Scientist: The target is fungal mitochondrial monothiol glutaredoxin-5. The site spans several helices and neighboring loops, and the binder is a nanobody.

Target sequence: MFARAGLRTLLAQRRSLSDEARKLIDDAVNKNTLVVFMKGSPEAPQCGFSRAVCQILEVQGVPREKIMSFNCLEDPELREGIKEYSDWPTIPQVYVKGEFVGGCDIMISMHQSGELEKLLVAEGLAEELPPLAEEK

Starting nanobody: EVQLVESGGGLVQPGGSLRLSCAASDYLANAPEIGWYRQAPGKGREFVAAILMGYFLLYADSVKGRFTISRDNSKNTVYLQMNSLRAEDTAVYYCAAGLDEDDDYDYWGQGTQVTVSS

Here is the predicted structure of the unmutated complex.
Amino acid sequence: MFARAGLRTLLAQRRSLSDEARKLIDDAVNKNTLVVFMKGSPEAPQCGFSRAVCQILEVQGVPREKIMSFNCLEDPELREGIKEYSDWPTIPQVYVKGEFVGGCDIMISMHQSGELEKLLVAEGLAEELPPLAEEK
Amino acid sequence: EVQLVESGGGLVQPGGSLRLSCAASDYLANAPEIGWYRQAPGKGREFVAAILMGYFLLYADSVKGRFTISRDNSKNTVYLQMNSLRAEDTAVYYCAAGLDEDDDYDYWGQGTQVTVSS
């Protein structure tokens, strides 16, 4: 089987996600508790929306080493593939325990409501924070 | 014409304050990202602060607690209030706007010089 060459040819000629590519993405998001598809990396975000997601995770107390990130600027097939996989049209995208949580706008909303803290604590990614008002 | 025009730069002593302004044309008034970057001599451009979606404020770690970004929607103007300035803040400050995730073209002003020197 010419899986590598065949996959390239199919992706170049098609605009939809193959079953094989879907499985590769699915395995990646299920092998890691917290996965972020972004522009750049947590050390060097390349857009404000990706930077905001990383900054929210930092404020929530998520250690950098617990973030499995994929730089979509380095992989155009992944950039388009992950949008098809999630049915979500933009980068960044956040996954927890294999489940799509949202992009930047959803992460901001969940951060402000306290729902993100609950999710991250429940999954062992962060420890409970002091109430926000006490830090003013 | 689509423009970002910075003003308010100058020479200031350490510990001093400056307020930068960025006048945005109407086309950029609803940009999903608008903010400030800076470039010191011999370095690449570095992120300073931004407003996302018209309300979410984002800061580089190096300026948190000292700089405040804000916006006056009636004037399509974004401000950077810079307090407790340090020599390390010396740079050309650029206003920039980003239109969406798939647009590789960002809009940049021409920059305003900030010099912090005793």

Colleague: All structures and binding changes here come from computational prediction rather than laboratory measurement. Numbering runs sequentially along each chain, without an antibody scheme.

Scientist: In the binder's CDR2 loop, F56 rests against target A52, I56 and I108. Does F56I make this a better binder?

Colleague: No, a far worse one is predicted. The isoleucine keeps only target I108, probably because its shorter, branched side chain cannot span the surface the ring covers.

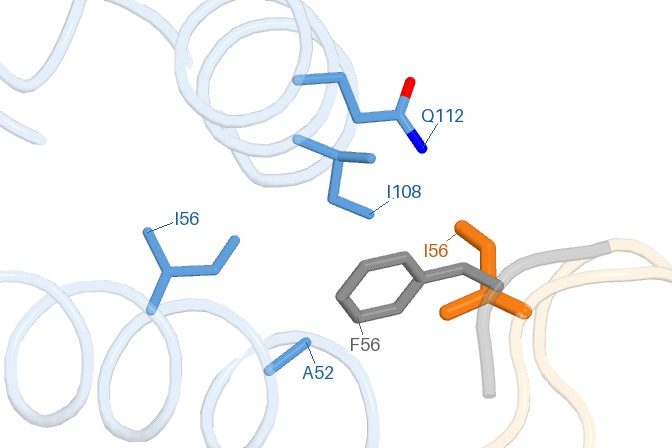
F56I, with the old side chain gray, the new one orange, and target A52, I56 and I108 blue. The close-ups each come from a single predicted structure, whose polar contacts are dashed; the text counts only contacts that most of the models share.

Scientist: Consider L58Q, at a CDR2 leucine touching target G48, R51, A52 and Q55. Does it raise, lower or preserve binding?

Colleague: It lowers predicted binding. Glutamine hydrogen-bonds to R51 and the G48 backbone but leaves A52 and Q55. The polar bonds apparently fail to repay the lost nonpolar packing.

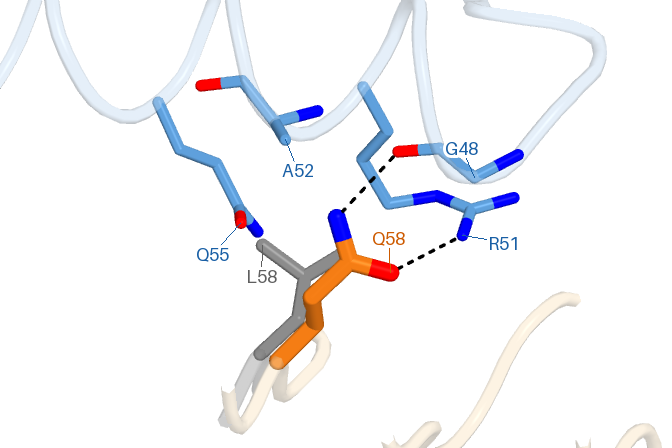
L58Q beside target G48, R51, A52 and Q55.

Scientist: P32 in CDR1 leans on target F49. Does P32K improve recognition?

Colleague: No, modelled recognition is about the same. Lysine also touches F49, perhaps through its hydrocarbon stem. The starting design remains our baseline, the best so far, on which each mutant is built.

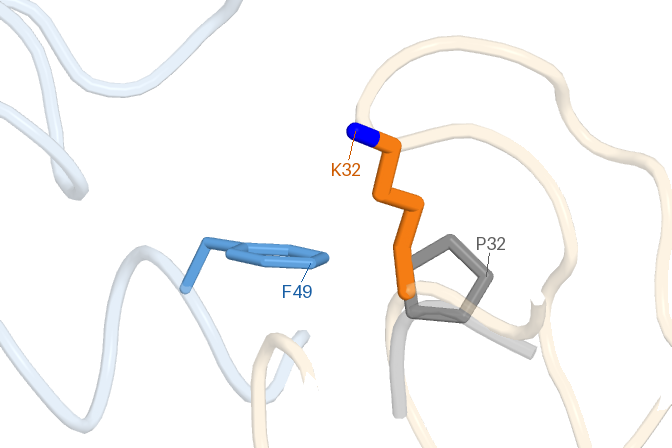
P32K beside target F49.

Scientist: D102 in CDR3 forms salt bridges with target R79 and K83. Does D102Y make a better binder?

Colleague: No, the prediction is a worse one. Tyrosine only grazes target P89, and losing the charge pairing likely explains the drop.

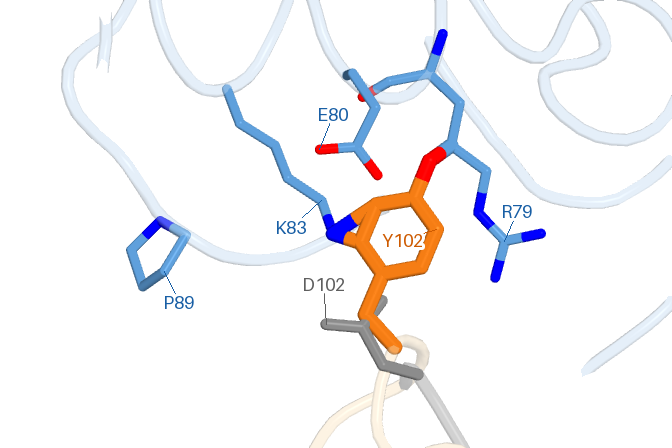
D102Y with target R79, K83 and P89.

Scientist: Consider I34R+L52I. Binder I34 in CDR1 has no stable target contact, while L52 in CDR2 meets target G48 and F49. Does binding rise, fall or hold?

Colleague: It is predicted to hold. R34 makes no lasting contact either, and I52 keeps the leucine's partners. Binder M53 gains target F49, while binder L58 loses G48 and Y59 loses its backbone hydrogen bond to target Q55. These shifts may offset one another, and neither mutation is kept.

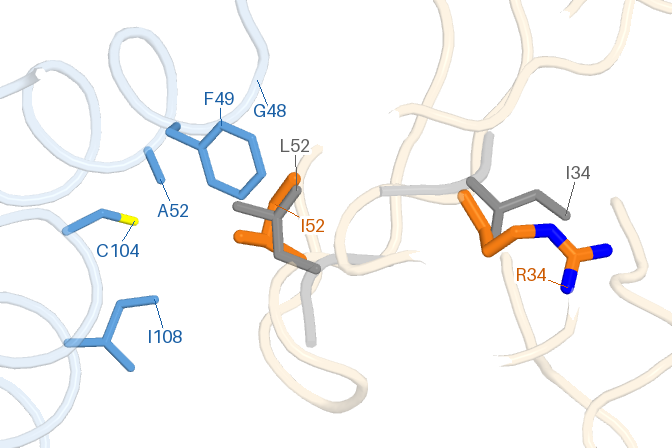
I34R+L52I with target G48 and F49.

Scientist: M53 in CDR2 touches target D105. Does M53F confer improved recognition?

Colleague: Yes, predicted recognition improves. Phenylalanine retains D105 and reaches target F49, C104 and I108, so the ring seems to fill a largely nonpolar patch. Binder E101 also gains a hydrogen bond to target T90. M53F joins the baseline.

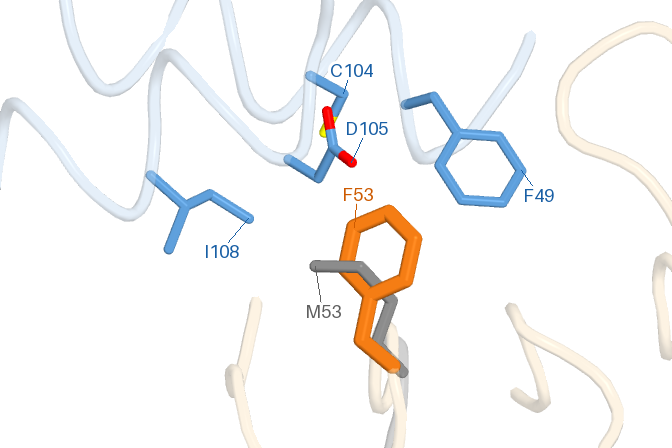
M53F among target F49, C104, D105 and I108.

Scientist: E33 in CDR1 hydrogen-bonds to the target's G48 backbone and lies against F49. Is the E33Y mutant a better binder?

Colleague: No, it is computed to be far worse. Tyrosine touches both residues but drops the hydrogen bond. Binder L58 also loses G48, and Y59 its bond to target Q55, suggesting that the bulky ring disturbs the neighboring interface.

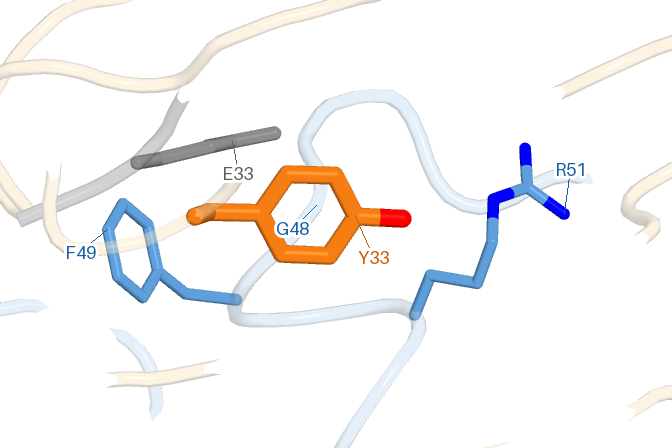
E33Y near target G48, F49 and R51.

Scientist: Consider Y55R, where the CDR2 tyrosine sits against target I108. Does it raise, lower or preserve binding?

Colleague: It preserves predicted binding. Arginine forms a salt bridge with target D105 and hydrogen-bonds to that residue's backbone, S109 and Q112, but binder E33 loses its bond to G48. That loss, and the cost of stripping water from polar groups, may cancel the gains. Y55 stays.

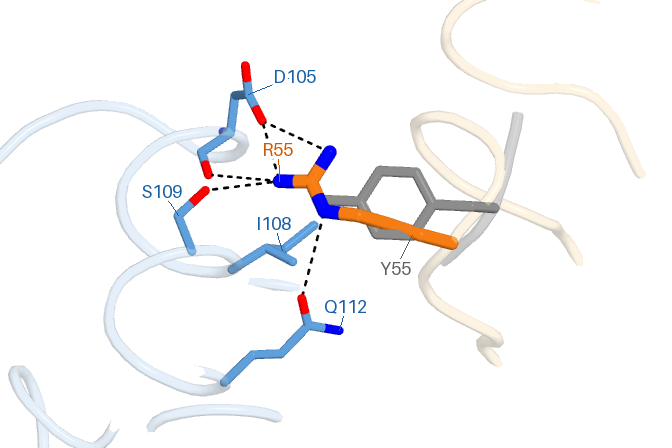
Y55R with target D105, I108, S109 and Q112.

Scientist: Back to binder L58, against target G48, R51, A52 and Q55. Does L58F improve recognition?

Colleague: No, modelled recognition worsens sharply. Only the G48 contact disappears, which hardly explains so large a drop. Together with the glutamine result, it suggests that both leucine's shape and its nonpolar character matter.

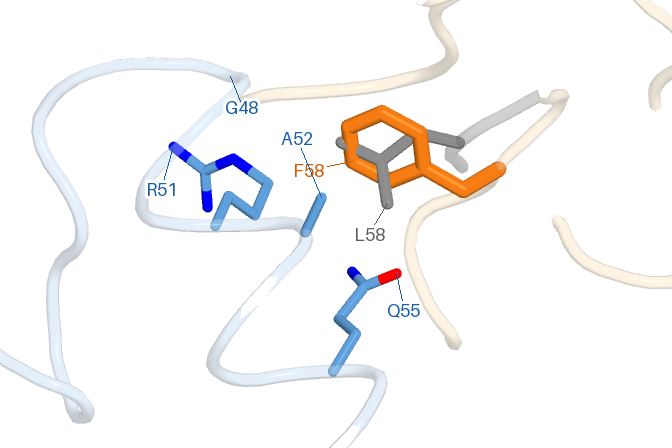
L58F beside target G48, R51, A52 and Q55.

Scientist: E33P+F53H replaces the glutamate contacting target G48 and F49, and the ring contacting F49, C104, D105 and I108. Does it make a better binder?

Colleague: No, a far worse one is expected. The binder cannot be placed reliably, so its contacts are unknown. Proline lacks glutamate's hydrogen-bonding group and histidine is more polar than phenylalanine, so either or both could be responsible.

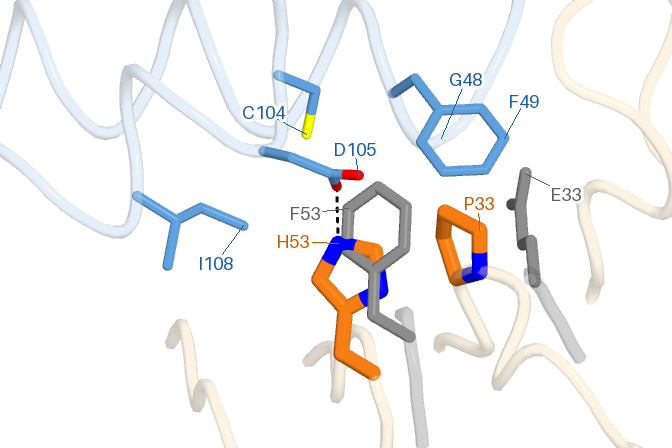
E33P+F53H with target G48, F49, C104, D105 and I108.

Scientist: Consider D102T. In this baseline, the aspartate pairs with target R79 and K83, touches T90, lies near the like-charged E80, and makes backbone hydrogen bonds to K39 and R79. Does binding rise, fall or hold?

Colleague: Predicted binding falls. Threonine merely brushes target K39, R79, P89 and T90, although binder D103 picks up a salt bridge to R79. As with tyrosine, the missing negative charge is the likely cause.

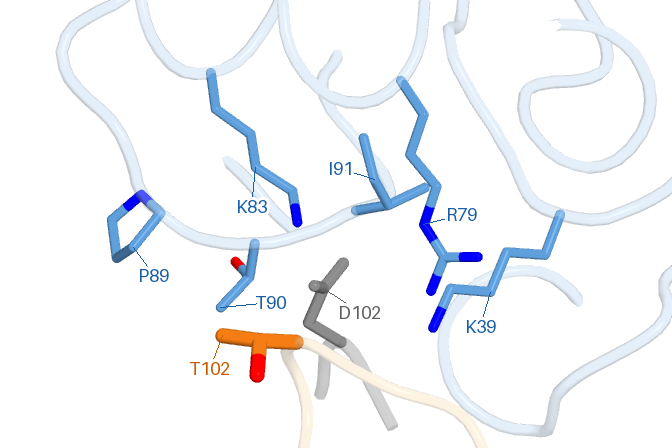
D102T with target K39, R79, K83 and T90.

Scientist: Binder P32 touches target F49. E101 in CDR3 contacts target F49 and T90, hydrogen-bonds to T90 and, by its backbone, K39, and sits near D105. Does P32K+E101V improve recognition?

Colleague: Yes, computed recognition improves, and both mutations enter the baseline. K32 keeps F49, while V101 touches F49 and T90 without placing a negative charge beside D105. Binder D102 gains a salt bridge to target K39 and is no longer close to E80. Since P32K alone changes little in the starting design, valine probably contributes most, though the pair may cooperate.

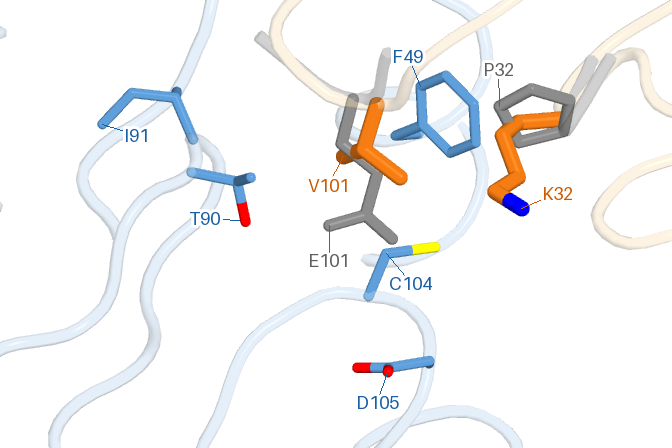
P32K+E101V with target F49, T90 and D105.

Scientist: G98 in CDR3 has no consistent target contact. Does G98V make this a better binder?

Colleague: Yes, it is predicted to. Valine reaches target F49, and binder D103 gains a backbone hydrogen bond to target K39. The added side chain plausibly fills a gap and steadies the loop. G98V is carried forward.

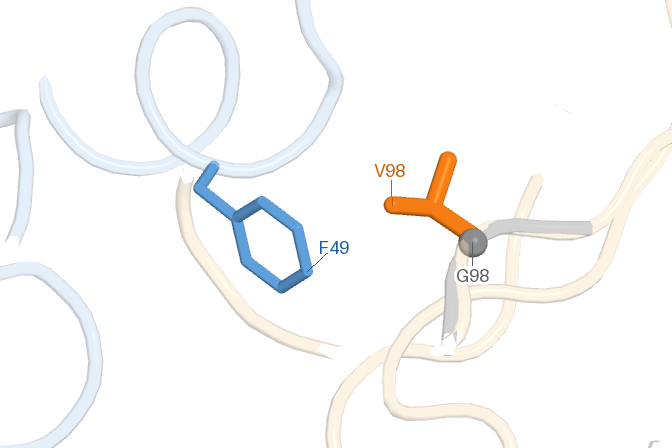
G98V beside target F49.

Scientist: Consider F53T+Y59F in CDR2. F53 covers target F49, C104, D105 and I108, and Y59's backbone bonds to target Q55. Does the pair raise, lower or preserve binding?

Colleague: It greatly lowers predicted binding. T53 only skims D105, and binder E33 loses F49, while F59 retains the backbone bond. Lost packing at position 53 is a plausible cause, but neither mutation is tested alone.

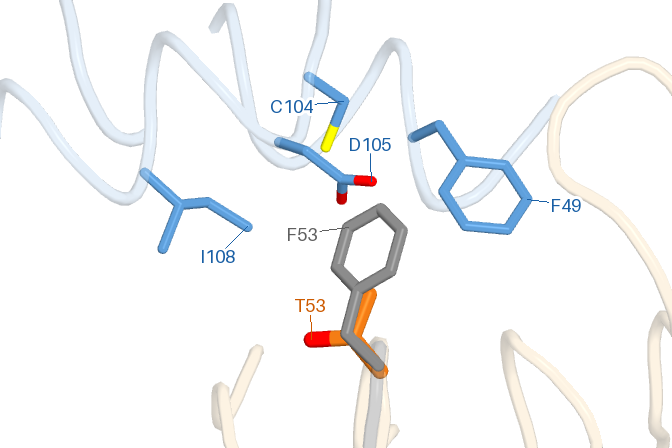
F53T with target F49, C104, D105 and I108.

Scientist: Binder F56 now rests on target I56 and I108. Does F56R confer improved recognition?

Colleague: No, predicted recognition is far worse, and no dependable bound arrangement emerges. A charged group presumably suits those nonpolar isoleucines poorly.

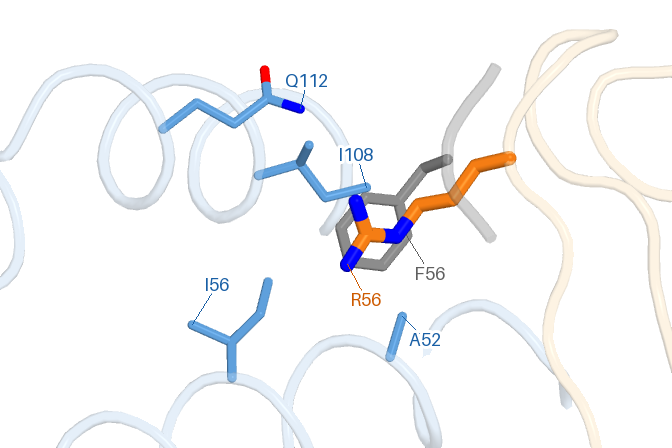
F56R with target A52, I56 and I108.

Scientist: At that same spot, against target I56 and I108, does F56Y make a better binder?

Colleague: No, it is modelled as much the same. Tyrosine keeps both contacts, so the ring apparently does the work and the hydroxyl is tolerated. The baseline retains F56.

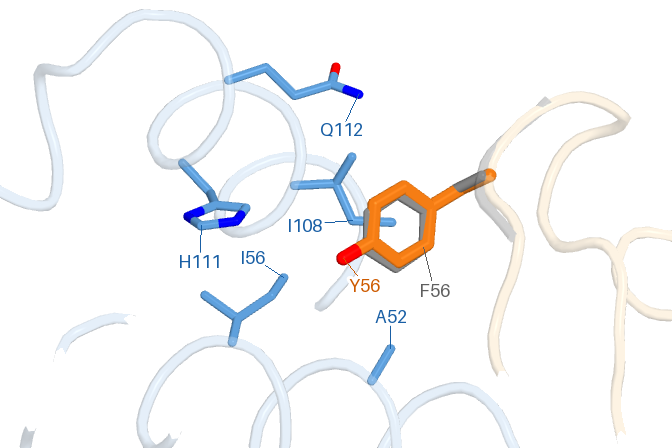
F56Y near target I56, I108, H111 and Q112.

Scientist: Consider F56M, again replacing the ring on those isoleucines. Does binding rise, fall or hold?

Colleague: It is predicted to fall. Methionine still touches both, though binder L58 loses target Q55. Across the substitutions here, a flat aromatic ring seems to offer a fit that nonpolar character alone cannot.

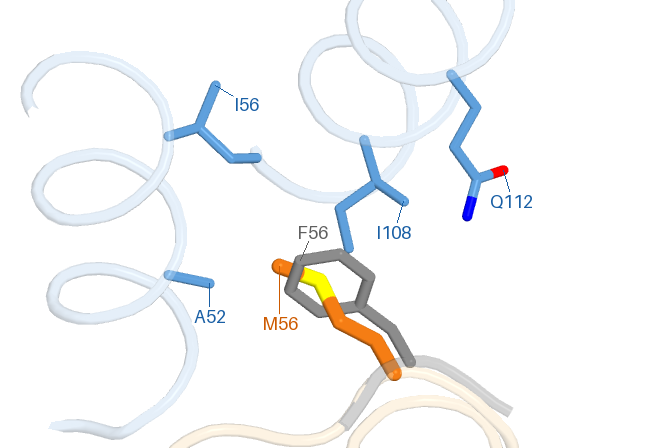
F56M beside target A52, I56 and I108.

Scientist: Which design comes out best overall?

Colleague: The one carrying P32K+M53F+G98V+E101V. Its predicted binding is far better than the starting design's, and its interface is modelled with confidence.

Final nanobody: EVQLVESGGGLVQPGGSLRLSCAASDYLANAKEIGWYRQAPGKGREFVAAILFGYFLLYADSVKGRFTISRDNSKNTVYLQMNSLRAEDTAVYYCAAVLDVDDDYDYWGQGTQVTVSS

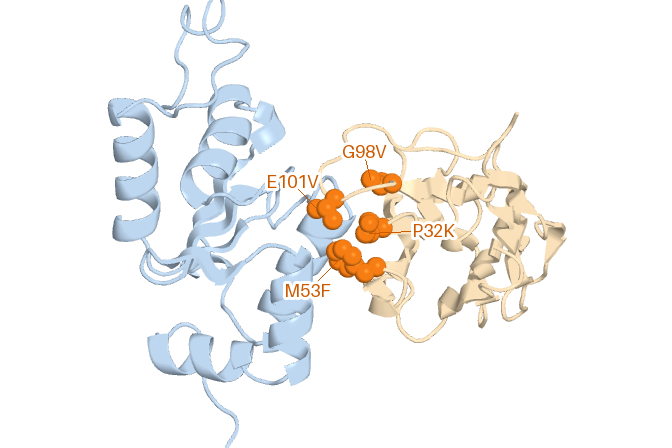
The whole final complex, with the target pale blue, the binder pale orange and the mutated side chains as orange spheres.

Scientist: What does this target want from a binder?

Colleague: The predictions favor nonpolar packing around target F49, with phenylalanine at binder position 53 and valines at 98 and probably 101. They favor an aromatic ring at binder position 56 against target I56 and I108, and leucine at 58 against target R51, A52 and Q55. The preferred polar anchors are binder E33, bonding to the target's G48 backbone, and D102, pairing with target K39, R79 and K83. Binder positions 32 and 55 appear more forgiving.

The predictions argue against removing the ring at 56, putting a ring at 33 or 58, or neutralizing 102. They also give no reward for trading packing for extra hydrogen bonds at 55 or 58.